# Side-chain edits in a nanobody designed against FagA

The target was the bacterial protein FagA.

Target sequence: MSFEAHDPQALDHWYWLGTQIRCALDPDEPRLLDQYLGEARYLAGWEGVAAWPLFEKAYNLLLDTGRDPILPWHWRSLCLDYAYRPLCELQRLTTNGSQRRRLRQLSVRMARQDLAPSMSFDHPQQGNQDD

Starting nanobody, numbered sequentially along the chain: QVQLQESGGGLVQAGGSLRLSCAASRSTGILLSMNWYRQPPGMQRELVATILFLGVTAYADSVKGRFTISRDRARNTVYLQMNSLKPEDTGVYYCNAKYLYDDRPRPVQYWGQGTQVTVSS

Predicted complex (target, then binder):
Amino acid sequence: MSFEAHDPQALDHWYWLGTQIRCALDPDEPRLLDQYLGEARYLAGWEGVAAWPLFEKAYNLLLDTGRDPILPWHWRSLCLDYAYRPLCELQRLTTNGSQRRRLRQLSVRMARQDLAPSMSFDHPQQGNQDD
Amino acid sequence: QVQLQESGGGLVQAGGSLRLSCAASRSTGILLSMNWYRQPPGMQRELVATILFLGVTAYADSVKGRFTISRDRARNTVYLQMNSLKPEDTGVYYCNAKYLYDDRPRPVQYWGQGTQVTVSS
């Protein structure tokens, strides 16, 4: 599969979808989330596009949206639930200790959104020497 | 559909120990977490311990240092080792599993039927 010239607007469109999600411009249309993540997978398949940054960006956008108290709760809760999907994509991409450590940090951040303040984690394992 | 079966509850004196088990049936979904909740008499169900799909564990402050959650992937079973038990640990303990499926927009939760833990003074 050759590089980004096949659809040069695809990345811009993906960023625009991200804006629609982040700002809850259509909070009653859950298919935006499926479209956003599907287009991330499409872009991640391009030669020369690094998949990890795309899925980490999608993950952070969904969590940031879910944490934004100005937005409608039904949209926020859906975005929080959908953040598991890019997290699972990052797990599929993990091949070294640095990525494993980053993935653990991201998973703890997500879990803290759902857990009461009275919950505490065991310390996440710091960097693996086999990076 | 996932079925969860708890075991290991019972009556124990304060300072004692119990080990709860929760066996999960096989599923095509991605397991996101396995959790232990408890419901003290007359109170709401509360999360006690969780183990995430990457093996990270978290505990309620009231049990940290005394309880340990662990997983045996070969048996698809999660355990809760409860040490230094106190009367306030009394309640029904429930196993919970959270799964992600490609054909569902939200993760699906499954609950066991619960096992009674009673800690006498």
């Amino acid at each position: 599969m050759s590089f980004e010239a096949h659809d040069p607007q695809a990345l811009d469109h993906w960023y625009w979808l991200g804006t629609q999600i982040r700002c809850a411009l259509d909070p009653d249309e859950p298919r935006l989330l499926d479209q956003y993540l599907g287009e991330a997978r499409y872009l991640a398949g391009w030669e020369g596009v690094a998949a990890w940054p795309l899925f980490e960006k999608a993950y952070n956008l969904l969590l940031d949206t879910g944490r934004d108290p100005i937005l409608p709760w039904h949209w926020r809760s859906l975005c929080l639930d959908y953040a598991y999907r890019p997290l699972c994509e990052l797990q599929r991409l993990t091949t070294n200790g640095s990525q494993r450590r980053r993935l653990r940090q991201l998973s703890v951040r997500m879990a803290r959104q759902d857990l009461a303040p009275s919950m505490s984690f065991d310390h996440p394992q710091q960097g693996n020497q086999d990076d | 559909q996932v079925q969860l079966q708890e075991s290991g509850g019972g009556l124990v004196q304060a300072g004692g120990s119990l080990r709860l088990s929760c066996a999960a049936s096989r599923s095509t979904g991605i397991l996101l977490s396995m959790n232990w909740y408890r419901q003290p008499p007359g109170m709401q169900r509360e999360l006690v311990a969780t183990i995430l799909f990457l093996g990270v564990t978290a505990y309620a402050d009231s049990v940290k240092g005394r309880f340990t959650i662990s997983r045996d992937r070969a048996r698809n079973t999660v355990y809760l080792q409860m040490n230094s038990l106190k009367p306030e640990d009394t309640g029904v303990y429930y196993c919970n599993a959270k799964y992600l499926y490609d054909d569902r927009p939200r993760p699906v939760q499954y609950w066991g039927q619960g096992t009674q833990v009673t800690v006498s003074s």

All structures and binding outcomes described here were predicted by computer, and none was measured.

(1) Predicted binding after L32N and L100Y was much weaker. In the starting design, both leucines, in CDR1 and CDR3 respectively, lay against target Y84, and L100 also met target R85. The variant could not be placed reliably on FagA. A polar amide and a bulky phenol may suit this patch poorly, but their effects could not be separated. The starting design remained the current lead.

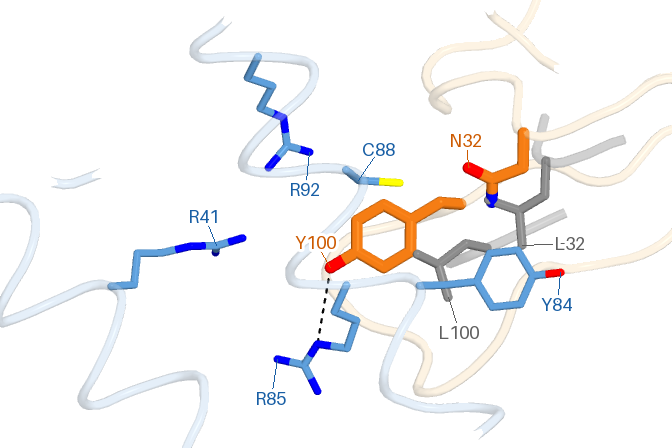
L32N and L100Y near target Y84, R85 and C88, with old side chains in gray, new ones in orange and target residues in blue. Each close-up shows one of several predicted models, with close polar atoms joined by dashes; the text follows the consensus of the predictions, so the two can differ.

(2) On this prediction, V56G with P107H made binding far weaker. V56 in CDR2 had rested against target R104, V108 and F121, and P107 in CDR3 against target D81 and Y84. No dependable binding geometry emerged. Loss of valine's nonpolar surface or a poor fit for histidine could have been responsible, and neither edit was kept.

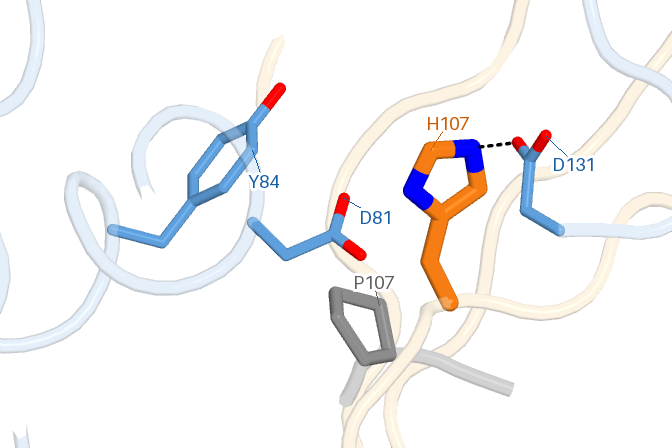
P107H with target D81, Y84 and D131.

(3) By the model's reckoning, the Y59R variant bound more strongly than the current lead. This CDR2 position kept its main-chain hydrogen bond with target S120. Where tyrosine had only leaned against target D122, arginine formed a salt bridge with it. The charge pairing probably outweighed the loss of a hydrogen bond from binder K64 to the backbone of target F121. Y59R was carried forward.

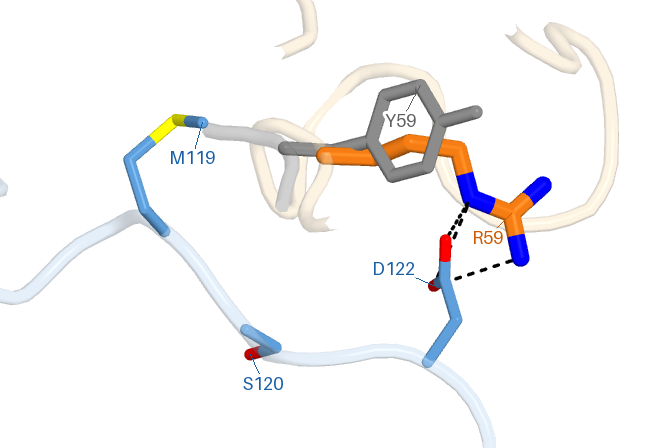
Y59R with target M119, S120 and D122.

(4) The variant with R59K and P105F gave roughly unchanged predicted affinity. Lysine preserved the bond to target S120 and the salt bridge with target D122, suggesting that either basic residue could serve. In CDR3, F105 retained proline's contact with target Y82 and reached P30, D34 and L78, but lacked its backbone hydrogen bond to R85. Opposing effects may have cancelled, and the current lead was retained.

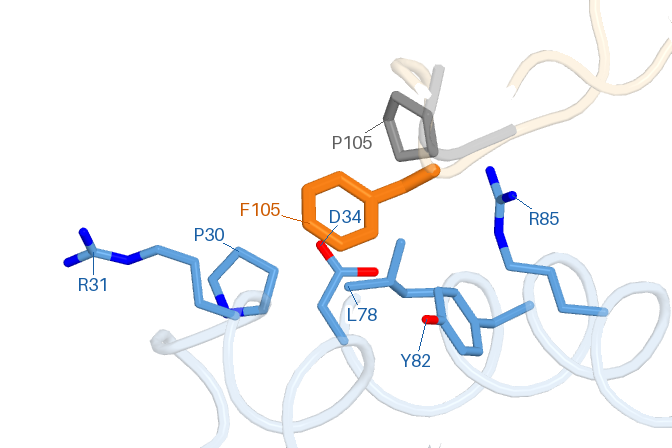
P105F with target P30, D34, L78, Y82 and R85.

(5) This variant combined L32H and L100F, which were predicted to hurt binding severely. Both new rings still met target Y84, but position 100 traded target R85 for C88. Binder Y101 lost its backbone hydrogen bond to R85, while F53 and L54 lost contact with target L87 and Q91, respectively. New contacts, including a salt bridge from binder D102 to target R92, did not compensate. The rings may have fitted around Y84 less well than the leucines, and the pair was discarded.

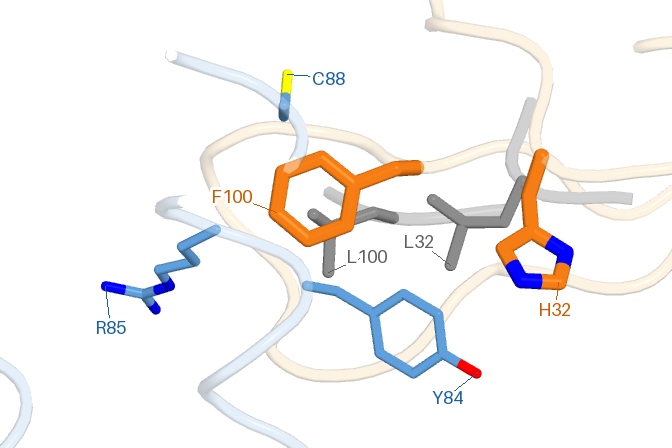
L32H and L100F with target Y84, R85 and C88.

(6) Modelled binding after T57F and K98F was far weaker. T57 in CDR2 had hydrogen-bonded to target D122 through both main chain and side chain, while K98 in CDR3 had only grazed target Y84 and D114. The nanobody adopted a different pose, with the F57 backbone bonded to target R104 and F98 against Y84 and D114. Losing the D122 attachment may have contributed, although neither edit could be blamed alone. Both were dropped.

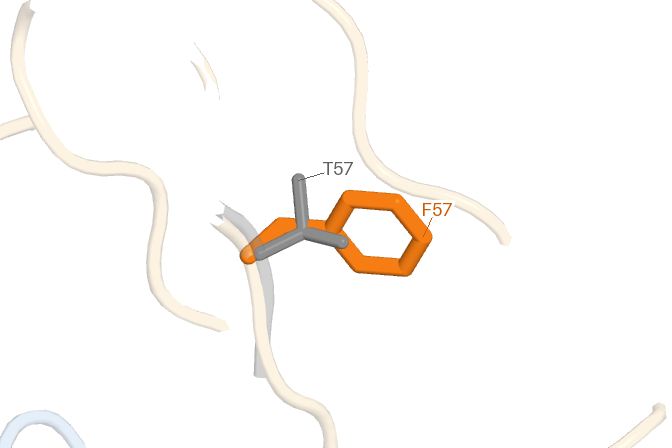
T57F, with the previous binder superimposed on the new pose and no target residue near enough to be drawn.

(7) A58T, on this prediction, weakened binding greatly. The CDR2 alanine had sat against target F121, whereas threonine met target L115 instead, and binder R106 lost its hydrogen bond to the backbone of target S77. The site probably had too little room for a branched, polar side chain, so that the nanobody shifted. Alanine was retained.

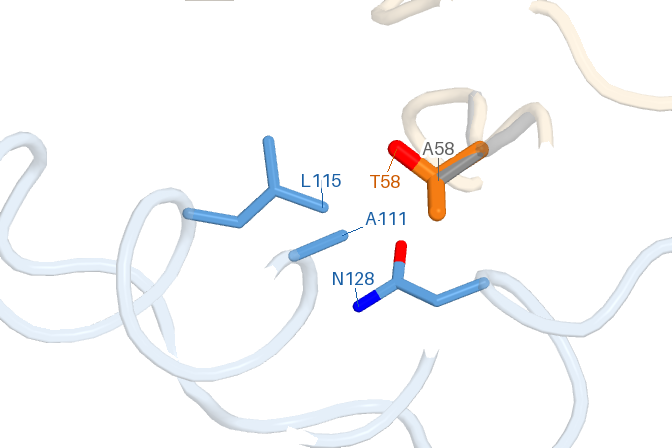
A58T near target A111, L115 and N128, with the previous binder superimposed on the new pose.

(8) The model rated the Y101L variant about as good a binder as the current lead. Y101 in CDR3 had hydrogen-bonded to target R85 through its backbone, and leucine made only marginal contact there. The ring therefore seemed to contribute little, but the edit offered no advantage and was not adopted.

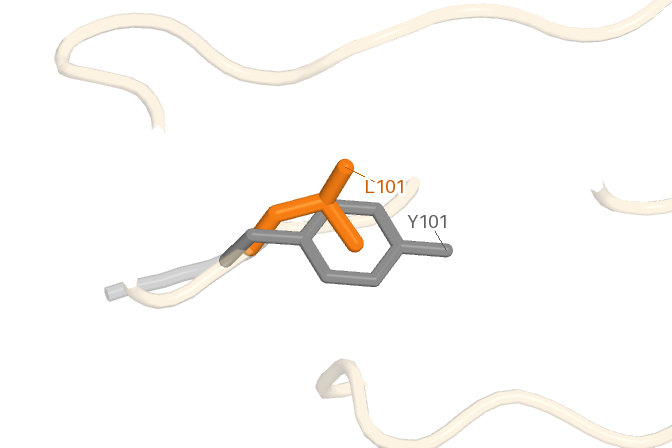
Y101L, with no target residue near enough to be drawn.

(9) The R59G variant showed a loss of predicted affinity. Glycine kept the main-chain hydrogen bond with target S120 but could not form the salt bridge with target D122. Together with the tyrosine and lysine variants, this supported a role for positive charge here, although glycine's flexibility may also have mattered. R59 stayed.

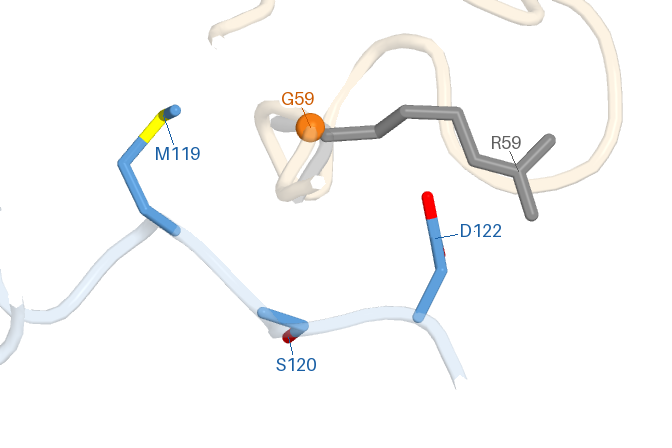
R59G with target M119, S120 and D122.

(10) This variant combined T57R and P107T, which were predicted to help binding. R57 kept the main-chain bond with target D122 and lay against that residue, giving up threonine's side-chain hydrogen bond without forming a salt bridge. T107 maintained the contacts with target D81 and Y84 and added backbone and side-chain hydrogen bonds to D81, which proline cannot donate. Binder R106 settled against target S77, while F53 lost target Q91. The new D81 bonds were a plausible source of the gain, but neither edit was tested alone. Both entered the current lead.

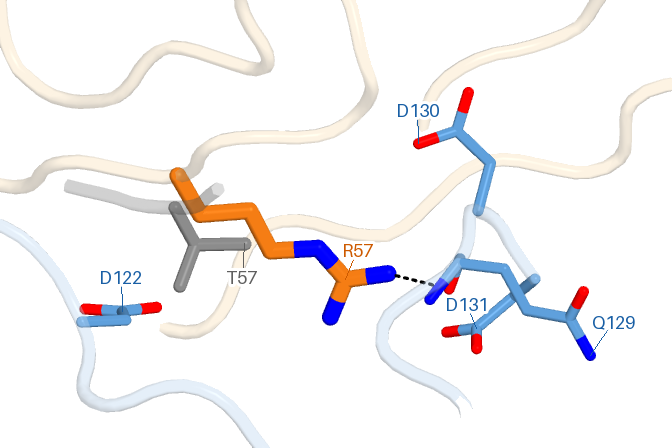
T57R with target D122, Q129, D130 and D131.

(11) Computed binding after Y101Q and R106L was weaker. R106 in CDR3 had formed a salt bridge with target D81, hydrogen-bonded to S77 and the H74 backbone, and touched L78. Leucine merely rested against target D81 and Y82. Q101 made no stable contact, although the backbone of binder P105 gained a bond to target R85. Since position 101 had tolerated leucine, loss of the arginine's polar network seemed the likelier cause. Neither edit was kept.

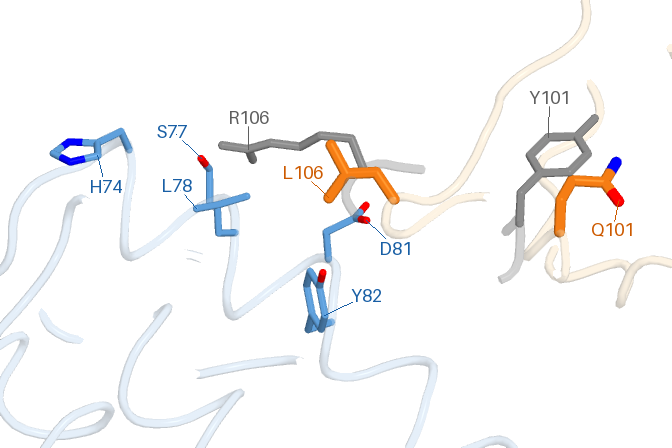
Y101Q and R106L with target H74, S77, L78, D81 and Y82.

(12) On this prediction, L100P made binding much weaker. Proline still touched target Y84 but no longer R85. The backbones of binder Y101 and R104 both lost their hydrogen bonds to target R85, and binder I30 left target C88. Proline's constrained backbone probably distorted CDR3, and its small ring may not have filled leucine's place. L100 was retained.

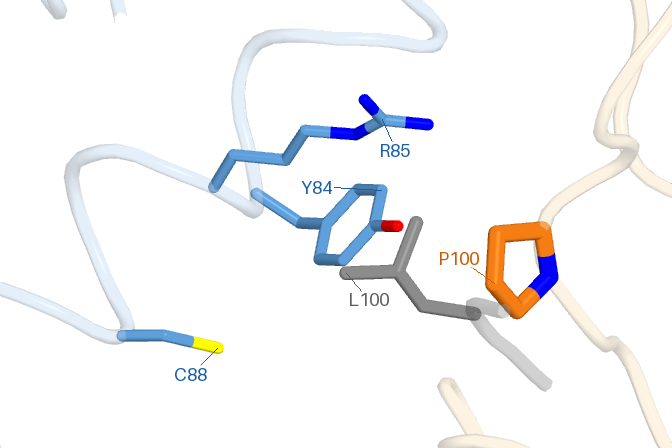
L100P with target Y84, R85 and C88.

(13) By the model's reckoning, the K98E variant bound more weakly than the current lead. Lysine had only brushed target Y84, but glutamate placed a negative charge near target D81, and binder T107 lost a hydrogen bond to that aspartate. Repulsion probably outweighed a new salt bridge between binder R73 and target D131. The edit was rejected.

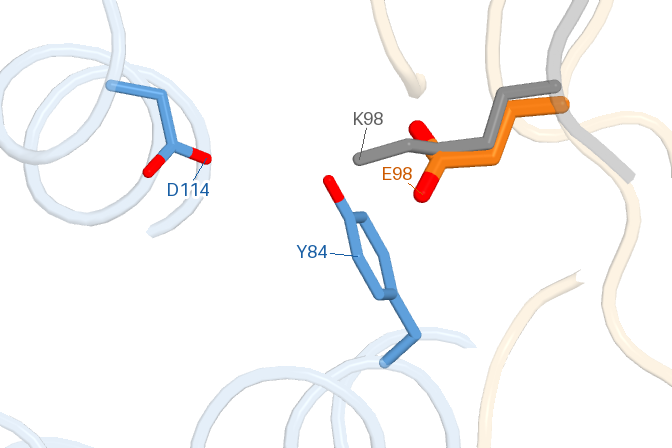
K98E with target Y84 and D114.

(14) The I51V variant gave about the same predicted affinity. This CDR2 isoleucine had been only in slight contact with target D130, and the shorter valine made no lasting contact. The position appeared peripheral to the interface, and the current lead was unchanged.

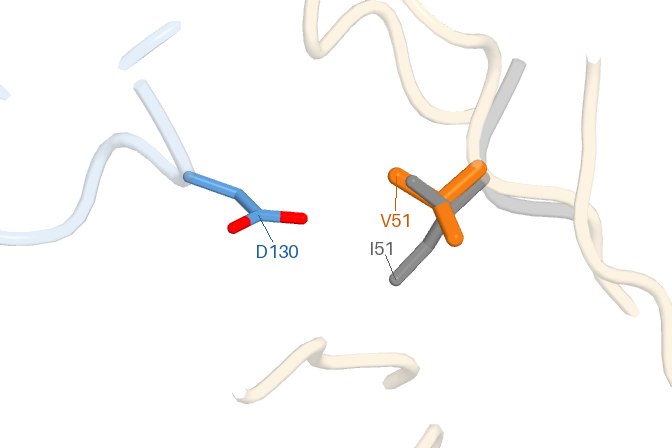
I51V with target D130.

(15) This variant carried L54T, which was predicted to help binding. The CDR2 leucine had lain against target Q91 and L103. Threonine left Q91 but kept L103, touched and hydrogen-bonded to target S107, and bonded through its backbone to target R104. Binder F53 regained target Q91, and K98 moved against target Y84. A small side chain bearing both a methyl and a hydroxyl seemed to suit this partly polar helix surface. The edit was kept.

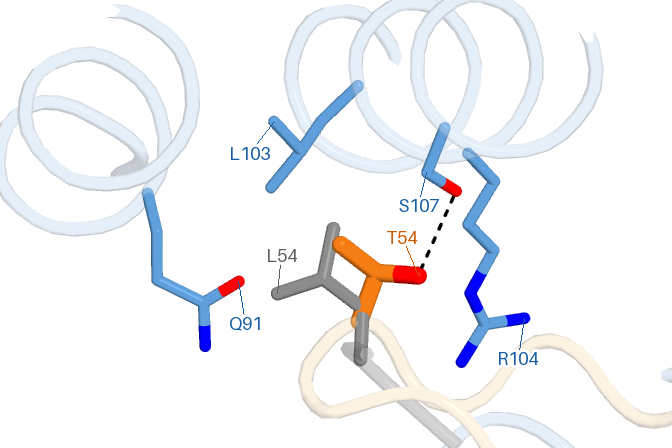
L54T with target Q91, L103, R104 and S107.

The best design overall carried L54T, T57R, Y59R and P107T. It had a confidently modelled interface and was predicted to bind far better than the starting nanobody.

Final sequence: QVQLQESGGGLVQAGGSLRLSCAASRSTGILLSMNWYRQPPGMQRELVATILFTGVRARADSVKGRFTISRDRARNTVYLQMNSLKPEDTGVYYCNAKYLYDDRPRTVQYWGQGTQVTVSS

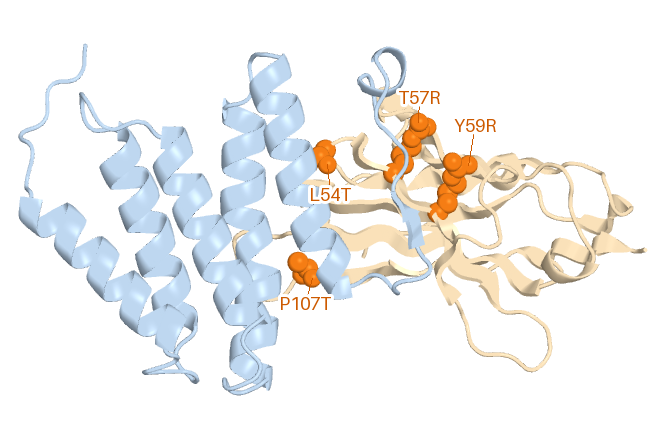
The final complex, with FagA in pale blue, the nanobody in pale orange and side chains that differ from the start as orange spheres.

Along the target's 118–122 segment, the predictions favored main-chain pairing by binder residues 57, 59 and 61, a basic side chain at 59 facing target D122, and a small alanine at 58 against target F121. Binder V56 and T54 joined this region to the neighboring helix, with the hydroxyl of T54 engaging target S107.

Around target Y84 and R85, the predictions favored leucines at binder positions 32 and 100, flanked by I30 and F53 near target C88. Target D81 was best served by a cation at binder 106 and a hydrogen-bond donor at 107, although the evidence for both came from paired edits. Binder K98 paired with target D114 in the final model, while positions 51 and 101 tolerated aliphatic replacements.

The predictions argued against an acidic residue at 98, threonine at 58, glycine at 59 and proline at 100. Aromatic residues at 57, 98 or 100, histidine at 107, glycine at 56, leucine at 106 and polar replacements at 32 were also disfavored, but only in combination with a second edit.